# Editing a nanobody against a DUF6966 domain protein

The target is a DUF6966 domain-containing protein from *Rhodopirellula sallentina*, and the sequence used here may be just one domain of it.

Target sequence: MNPEHRAAQLQTLIERLRRLVPILTADADCVWARHFANCLHRAETFADGFTQDDLNGLSSSVMSVYGGMGSFNDYVAYGAGGRPVDGFAGLCGDVYDAALNLRVIEAQP

The binder is a nanobody (VHH) of 115 residues, numbered sequentially along the chain rather than by an antibody scheme.

Starting design: EVQLVESGGGLVQTGDSLRLSCAASGSTVPFPLMAWFRQAPGKQRELVARVSKEGRTLYADFAKVRFTISRDTAKQTVYLQMSSLRPEDTAVYYCAVILGMRYYWGQGTQVTVSS

Co-folded model of the target and the binder:
Amino acid sequence: MNPEHRAAQLQTLIERLRRLVPILTADADCVWARHFANCLHRAETFADGFTQDDLNGLSSSVMSVYGGMGSFNDYVAYGAGGRPVDGFAGLCGDVYDAALNLRVIEAQP
Amino acid sequence: EVQLVESGGGLVQTGDSLRLSCAASGSTVPFPLMAWFRQAPGKQRELVARVSKEGRTLYADFAKVRFTISRDTAKQTVYLQMSSLRPEDTAVYYCAVILGMRYYWGQGTQVTVSS
Repeated sequence: MNPEHRAAQLQTLIERLRRLVPILTADADCVWARHFANCLHRAETFADGFTQDDLNGLSSSVMSVYGGMGSFNDYVAYGAGGRPVDGFAGLCGDVYDAALNLRVIEAQP
Repeated sequence: EVQLVESGGGLVQTGDSLRLSCAASGSTVPFPLMAWFRQAPGKQRELVARVSKEGRTLYADFAKVRFTISRDTAKQTVYLQMSSLRPEDTAVYYCAVILGMRYYWGQGTQVTVSS
């Protein structure tokens, strides 16, 4: 992977987190809000330069709260009217996918 | 280990009231959040109401008028008072608590509202 492709992948994650974090932060009782806000801040510090280890660590941190029963996967965001936020599950999946795409799993030539 | 025991479900008629209770154990400190969810057949699980240890509440739109959530922090117990029940309230009602960054779920209690 060339560095410009990696930078574009990082920027995709940043854009997804910029949408997710305000939704979580609006809920004073969302226990994942601080975690994702920290991930976003850390991702933004990499905009001026990063190593693959930086991207792998960021990816692992984002993905660490996803999983099976009881994880962030069970959280649903609710708006002021008590209705689920439209498209929230999709956004959470987009964040996961963007984080996964930062990993280097390819064989070395 | 966090354990949750729901009670108070049953078969009632349209217009009846019902109070659900959930006793939680496995933490020496107050749970940051306690909640009720429900799941009707063929539907996704949805929030009914939740309450933080500071007393902040959030209700789903369908629940705002007819349901009241409360908690007893000393007993680590959460309640859902349901009034003016309708057939569309028929569901399995699940107690949930948050500890750390995880939800813990009860087994559920069935509420069935006949017309």

The site combines an acidic loop carrying the target's D27 and D29, a hydrophobic patch formed by V31, W32 and V65, and a stretch running from M69 to R83. In the starting design, the binder's CDR2 faces the acidic loop, while CDR3 lies against the patch and the target's M69, G70, D74 and Y75. Binder framework residues reach the target's Y78, G82 and R83.

All structures and outcomes here come from computation, and none has been measured in an assay. Each step edits the best design so far, called the incumbent, and is judged against it.

## Step 1: Y59I

Modeling suggests that, upon Y59I, the binder gains affinity for the target. Position 59 lies in CDR2, at the rim of the interface, where tyrosine and isoleucine alike only graze the target's G82. The contacts therefore do not explain the gain. Y59I is carried forward.

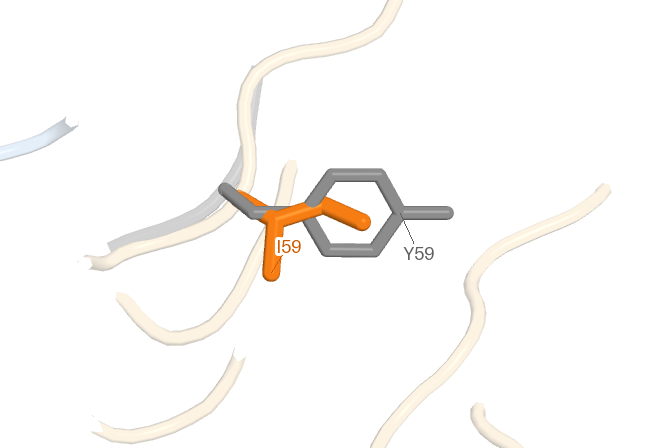
Y59I, with the old side chain gray and the new one orange; target residues are blue in the close-ups, but none is near enough to be drawn here. Here and below, any dashes link polar atoms that lie close in one sampled model; the text counts only contacts that most of the models share.

## Step 2: M101W

Should the binder carry M101W, its affinity for the target is predicted to fall sharply. In CDR3, M101 nestles against the target's V31, W32, H35 and V65 and makes a backbone hydrogen bond with W32. With tryptophan, no reliable pose emerges. A flexible methionine can follow an uneven hydrophobic surface, whereas the rigid indole is probably too bulky to fit.

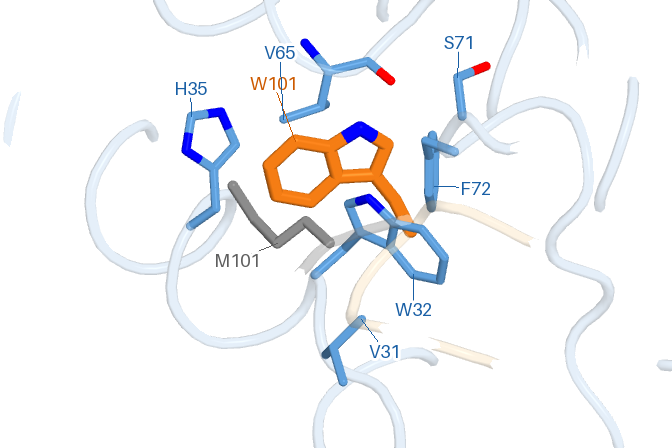
M101W, laid onto the earlier design's pose, with target residues including V31, W32, H35 and V65.

## Step 3: R50K

With R50K, the modeled association of the binder with the target seems to deteriorate. Lysine keeps the salt bridge that this CDR2 arginine makes with the target's D27. Elsewhere, the binder's L58 and K64 lose their packing on the target's Y78 and G81, respectively, although a like-charge approach of binder E54 to target D29 also disappears. Arginine's longer reach and flat guanidinium group may position the binder in a way that charge alone cannot.

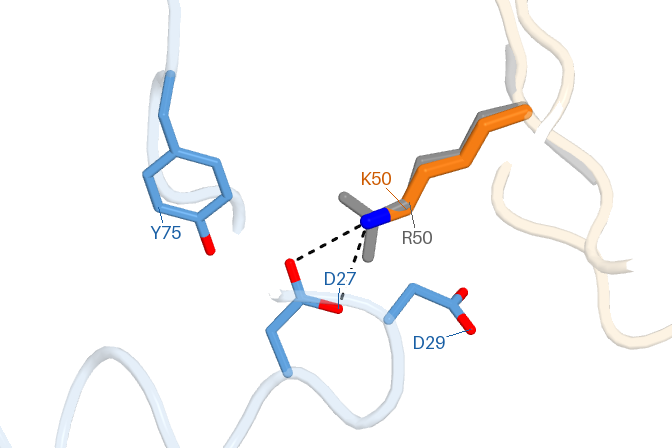
R50K, with the target's D27, D29 and Y75.

## Step 4: M101F

Modeling suggests that, upon M101F, the binder loses much of its affinity. Methionine's fit against the target's V31, W32, H35 and V65 again gives way to an uncertain pose. Phenylalanine is smaller than tryptophan and amply hydrophobic, so the difficulty probably lies in the shape and stiffness of an aromatic ring.

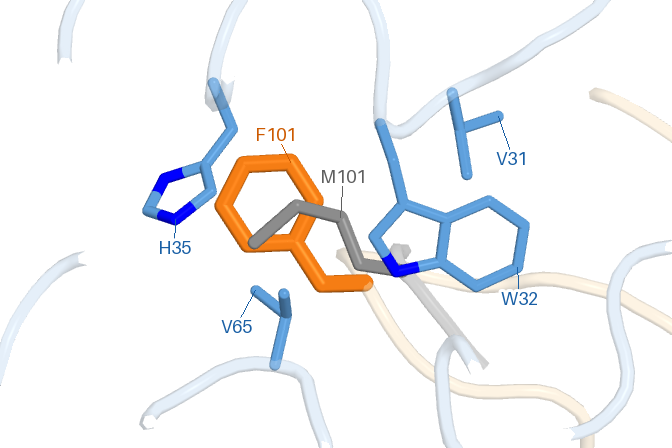
M101F, with the target's V31, W32, H35 and V65.

## Step 5: R102S

Should the binder carry R102S, its affinity is expected to drop steeply. R102, in CDR3, hydrogen-bonds to the backbone of the target's M69 and rests on G70, while serine merely brushes G70. The binder's R45 gains packing on M69, but its W105 loses a hydrogen bond to the target's D74, and its R56 and K64 come away from A28 and G81. Serine appears too short to hold this edge of the interface.

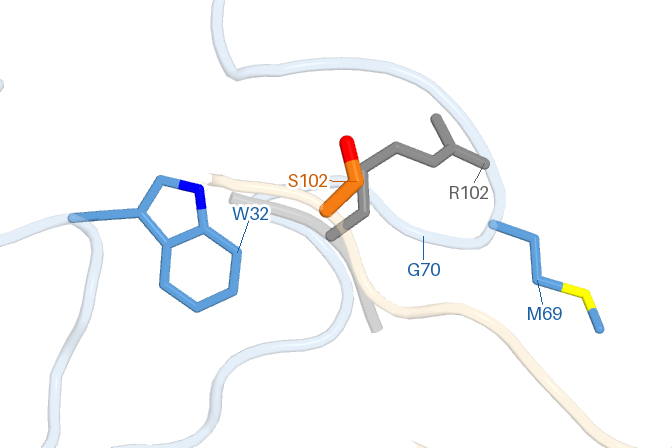
R102S, with the target's W32, M69 and G70.

## Step 6: I98L

With I98L, the predicted association deteriorates markedly. Both isomers pack on the target's V31 and W32 from CDR3, and the only contact lost is between binder R56 and target A28. That hardly accounts for so large an effect. Isoleucine branches closer to the backbone, which may suit the patch or steady the loop.

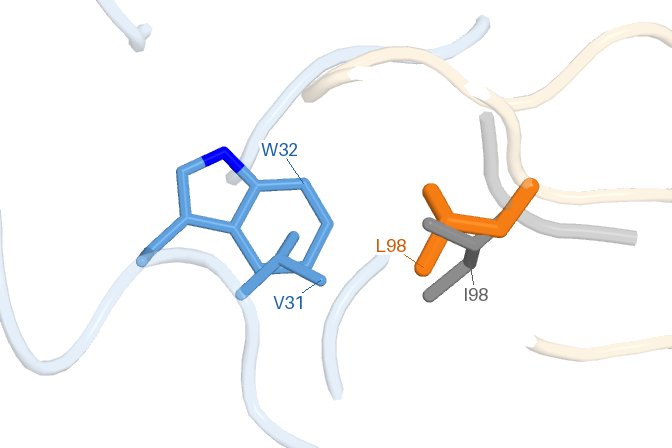
I98L, with the target's V31 and W32.

## Step 7: R56K

Modeling suggests that, upon R56K, the binder suffers a large loss of affinity. R56, in CDR2, lies against the target's A28 and forms a salt bridge with D29. The lysine variant cannot be placed with confidence, despite its equal charge. Arginine can offer a carboxylate paired hydrogen bonds and a neighboring residue a flat face, and both may matter here.

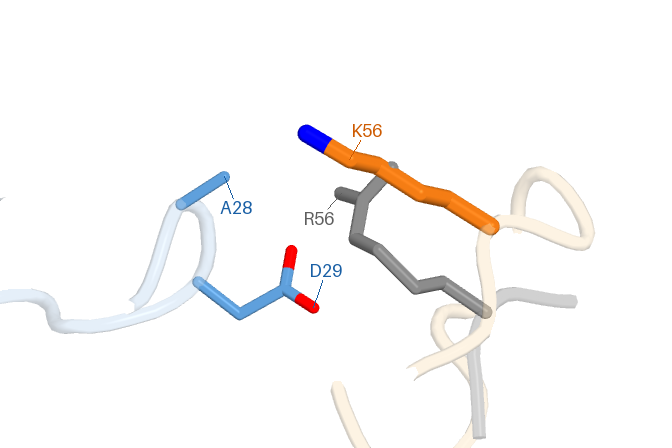
R56K, with the target's A28 and D29.

## Step 8: S52R

Should the binder carry S52R, its affinity is predicted to fall a long way. S52, in CDR2, makes only glancing contact with the target's D29. An arginine beside an aspartate might offer a salt bridge, yet no dependable pose results. There may be too little room for a long side chain.

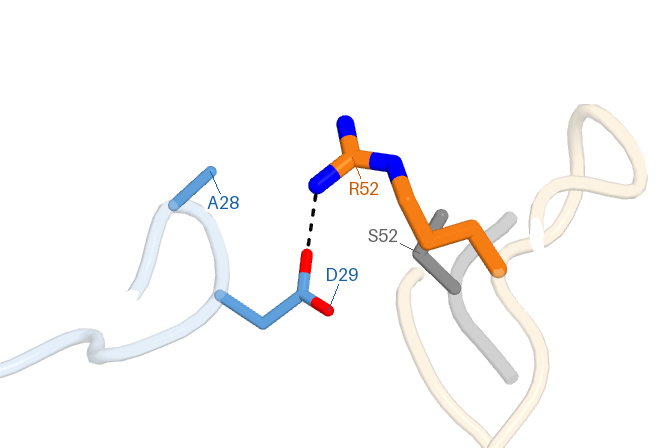
S52R, with the target's A28 and D29.

## Step 9: P32N

With P32N, the modeled association seems to improve. The binder's P32, in CDR1, has no persistent contact with the target, whereas asparagine packs on the target's V31. The gain may come from this extension of the interface, or from the backbone freedom that follows removal of a proline. P32N joins Y59I in the incumbent.

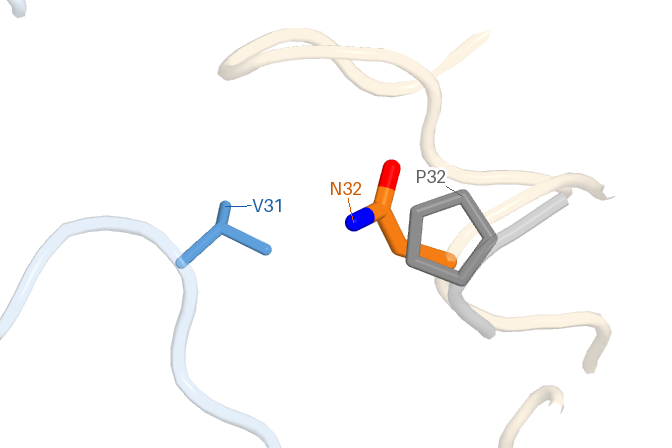
P32N, with the target's V31.

## Step 10: Y103F

Modeling suggests that, upon Y103F, the binder gains affinity. In the incumbent, Y103 of CDR3 packs on the target's W32, G70 and D74, and its backbone hydrogen-bonds to that of G70. Phenylalanine preserves all of this and also packs on the target's Y75, a contact tyrosine made in the starting design. Without the hydroxyl, which is costly to bury unless it finds a partner, the ring probably settles more comfortably. Y103F is carried forward.

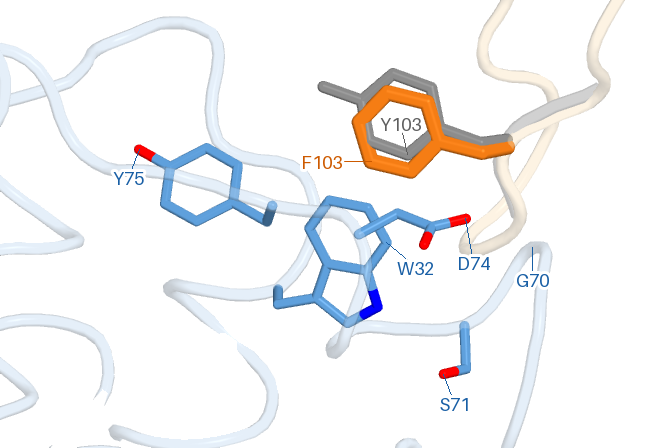
Y103F, with the target's W32, G70, S71, D74 and Y75.

## Step 11: F103E

Should the binder carry F103E, its affinity is expected to decline severely. The ring that packs on the target's W32, G70, D74 and Y75 is removed, and no credible pose remains. Glutamate likely pays twice, by giving up aromatic packing and by bringing a negative charge toward D74.

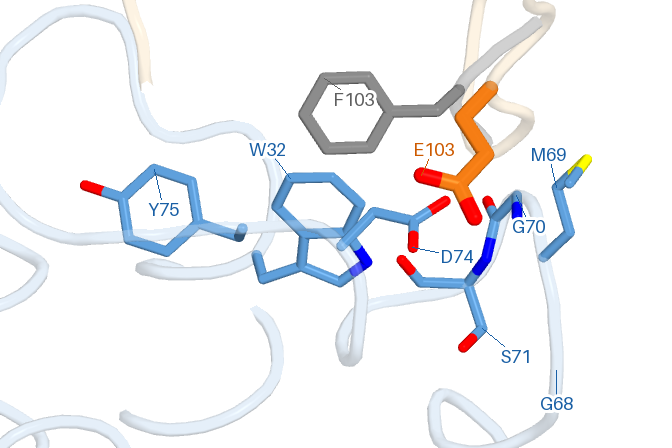
F103E, laid onto the earlier design's pose, with target residues including W32, G70, D74 and Y75.

## Step 12: I59H

With I59H, the predicted association seems to hold. Histidine, like isoleucine, only skims the target's G82, so this rim position appears to accept quite different chemistries. With no clear gain, the incumbent keeps I59.

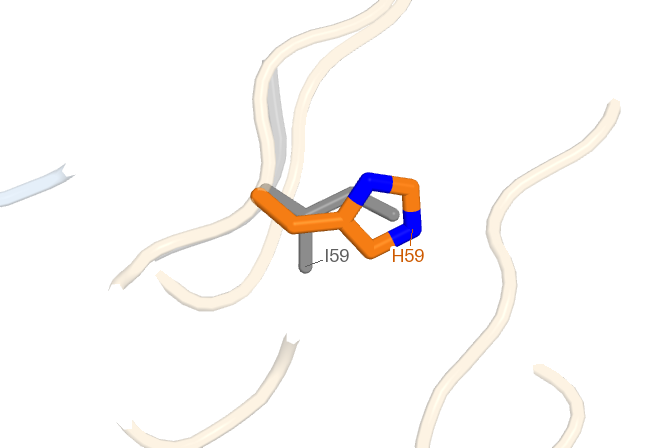
I59H, with no target residue near enough to be drawn.

## Step 13: F103R

Modeling suggests that, upon F103R, the binder loses a great deal of affinity. Arginine could in principle pair with the target's D74, but phenylalanine's packing on W32, G70, D74 and Y75 is replaced by no trustworthy pose. Since charges of both signs fare badly, the pocket seems to call for a neutral ring.

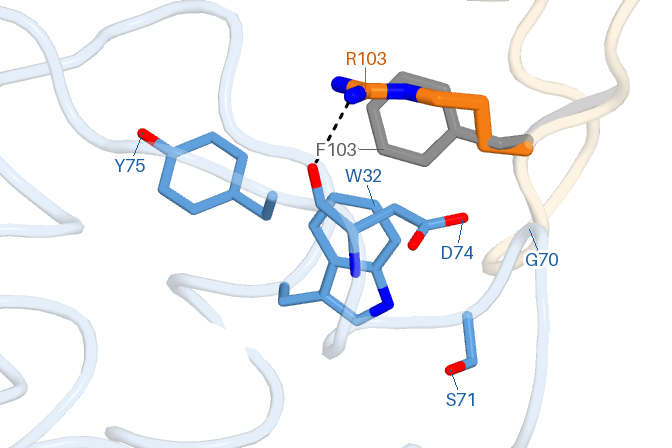
F103R, with the target's W32, G70, S71, D74 and Y75.

## Step 14: S52F

Should the binder carry S52F, its affinity is predicted to fall heavily. Where serine lightly touches the target's D29, phenylalanine leaves the binding pose unresolved. Arginine and phenylalanine differ in chemistry but are both large, which points to crowding beside the acidic loop.

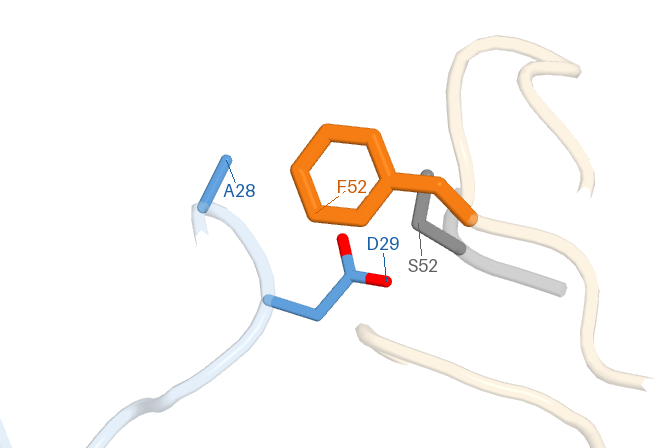
S52F, with the target's A28 and D29.

## Step 15: S52R

With S52R, now made on an incumbent that includes P32N and Y103F, the modeled association again deteriorates greatly. This time the binder adopts a different pose. In place of serine's faint contact with the target's D29, R52 forms salt bridges with the target's D94 and D97, hydrogen-bonds to the backbone of G90 and G93, and packs on G93 and D97. These contacts belong to another surface and evidently do not make up for leaving the original arrangement.

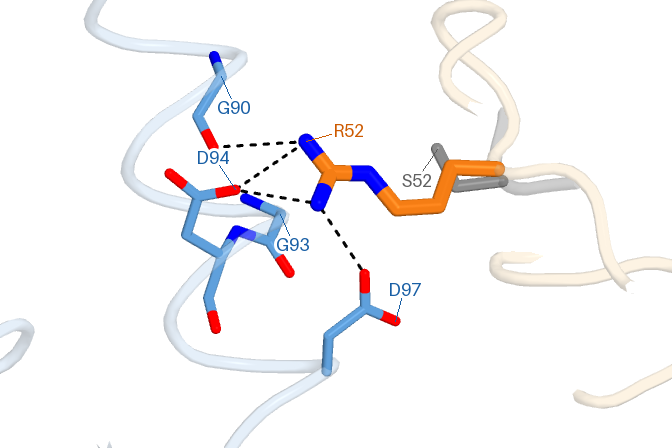
S52R, with the old binder laid onto the new pose and the target's G90, G93, D94 and D97 drawn.

## Step 16: R50K

Modeling suggests that, upon R50K, the present incumbent loses affinity, and by a wide margin. Lysine bridges to the target's D29 as well as D27, and binder E54 again moves away from D29. The framework contacts also shift: the binder's F37 gains packing on the target's Y78, and its D61 gains packing and a backbone hydrogen bond with G81. However, binder R45 loses its salt bridge to D74, and binder L47 its backbone hydrogen bond to Y78. As in step 3, lysine satisfies the nearby charge but seems to unsettle the wider interface.

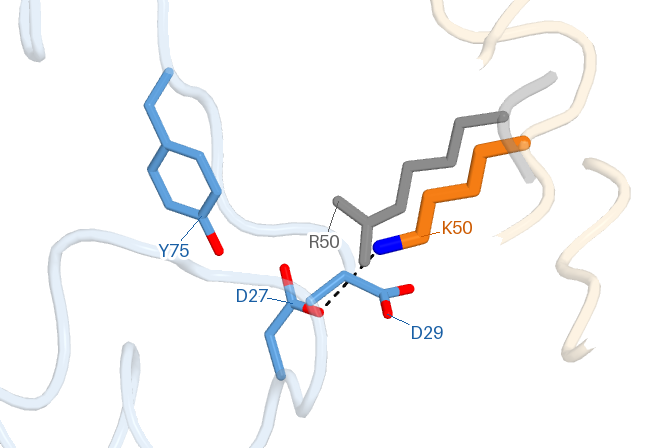
R50K, with the target's D27, D29 and Y75.

## Step 17: F103H

Should the binder carry F103H, its affinity is expected to fall substantially. Histidine retains the packing on the target's W32, G70, D74 and Y75 and the backbone hydrogen bond to G70, although the binder's R56 and R102 lose their packing on A28 and G70. The local contacts alone do not explain the drop. A smaller, more polar ring probably fills the pocket less well and costs more to bury.

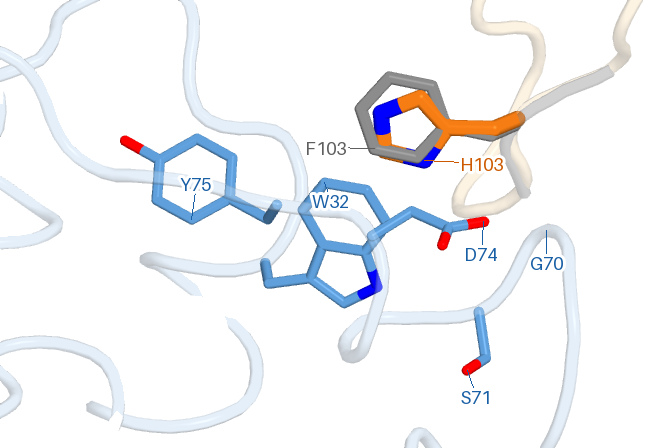
F103H, with the target's W32, G70, S71, D74 and Y75.

## The final design: P32N/Y59I/Y103F

The best design overall carries P32N/Y59I/Y103F. It is predicted to bind far better than the starting design, with a confidently modeled interface.

Final sequence: EVQLVESGGGLVQTGDSLRLSCAASGSTVPFNLMAWFRQAPGKQRELVARVSKEGRTLIADFAKVRFTISRDTAKQTVYLQMSSLRPEDTAVYYCAVILGMRFYWGQGTQVTVSS

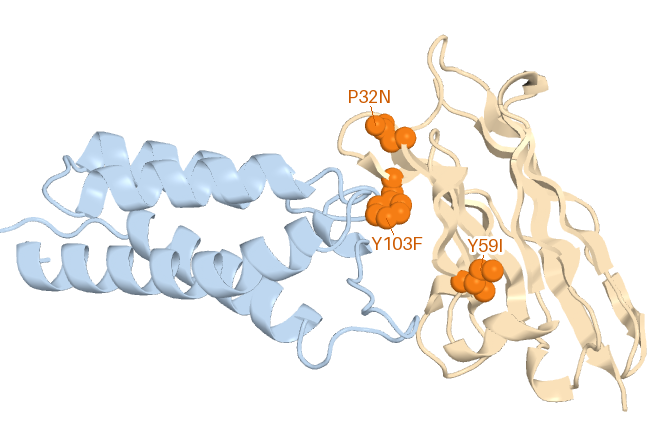
The whole final complex, with the target pale blue, the binder pale orange and the side chains that differ from the start shown as orange spheres.

## What this target wants from a binder

The predictions favor a closely fitted, hydrophobic CDR3 around the target's W32. That means isoleucine at binder position 98, flexible methionine at 101 and a nonpolar aromatic ring at 103, where phenylalanine does best. Beside them, R102 reaches the backbone of the target's M69. At the acidic loop, the predictions favor arginine at both 50 and 56, paired with the target's D27 and D29, and a small residue such as serine at 52.

The binder's L33, R45, L47, L58, D61 and W105 complete the modeled interface, but none was edited, so their preferences are untested. The periphery offers more latitude, with asparagine favored over proline at binder position 32, and isoleucine or histidine over tyrosine at 59.

The predictions argue against aromatic rings at 101, bulk at 52, serine at 102, and charged residues or histidine at 103. They also disfavor the apparently conservative swaps of lysine for arginine at 50 or 56 and leucine for isoleucine at 98, which suggests that this site is as particular about side-chain shape as it is about charge and hydrophobicity.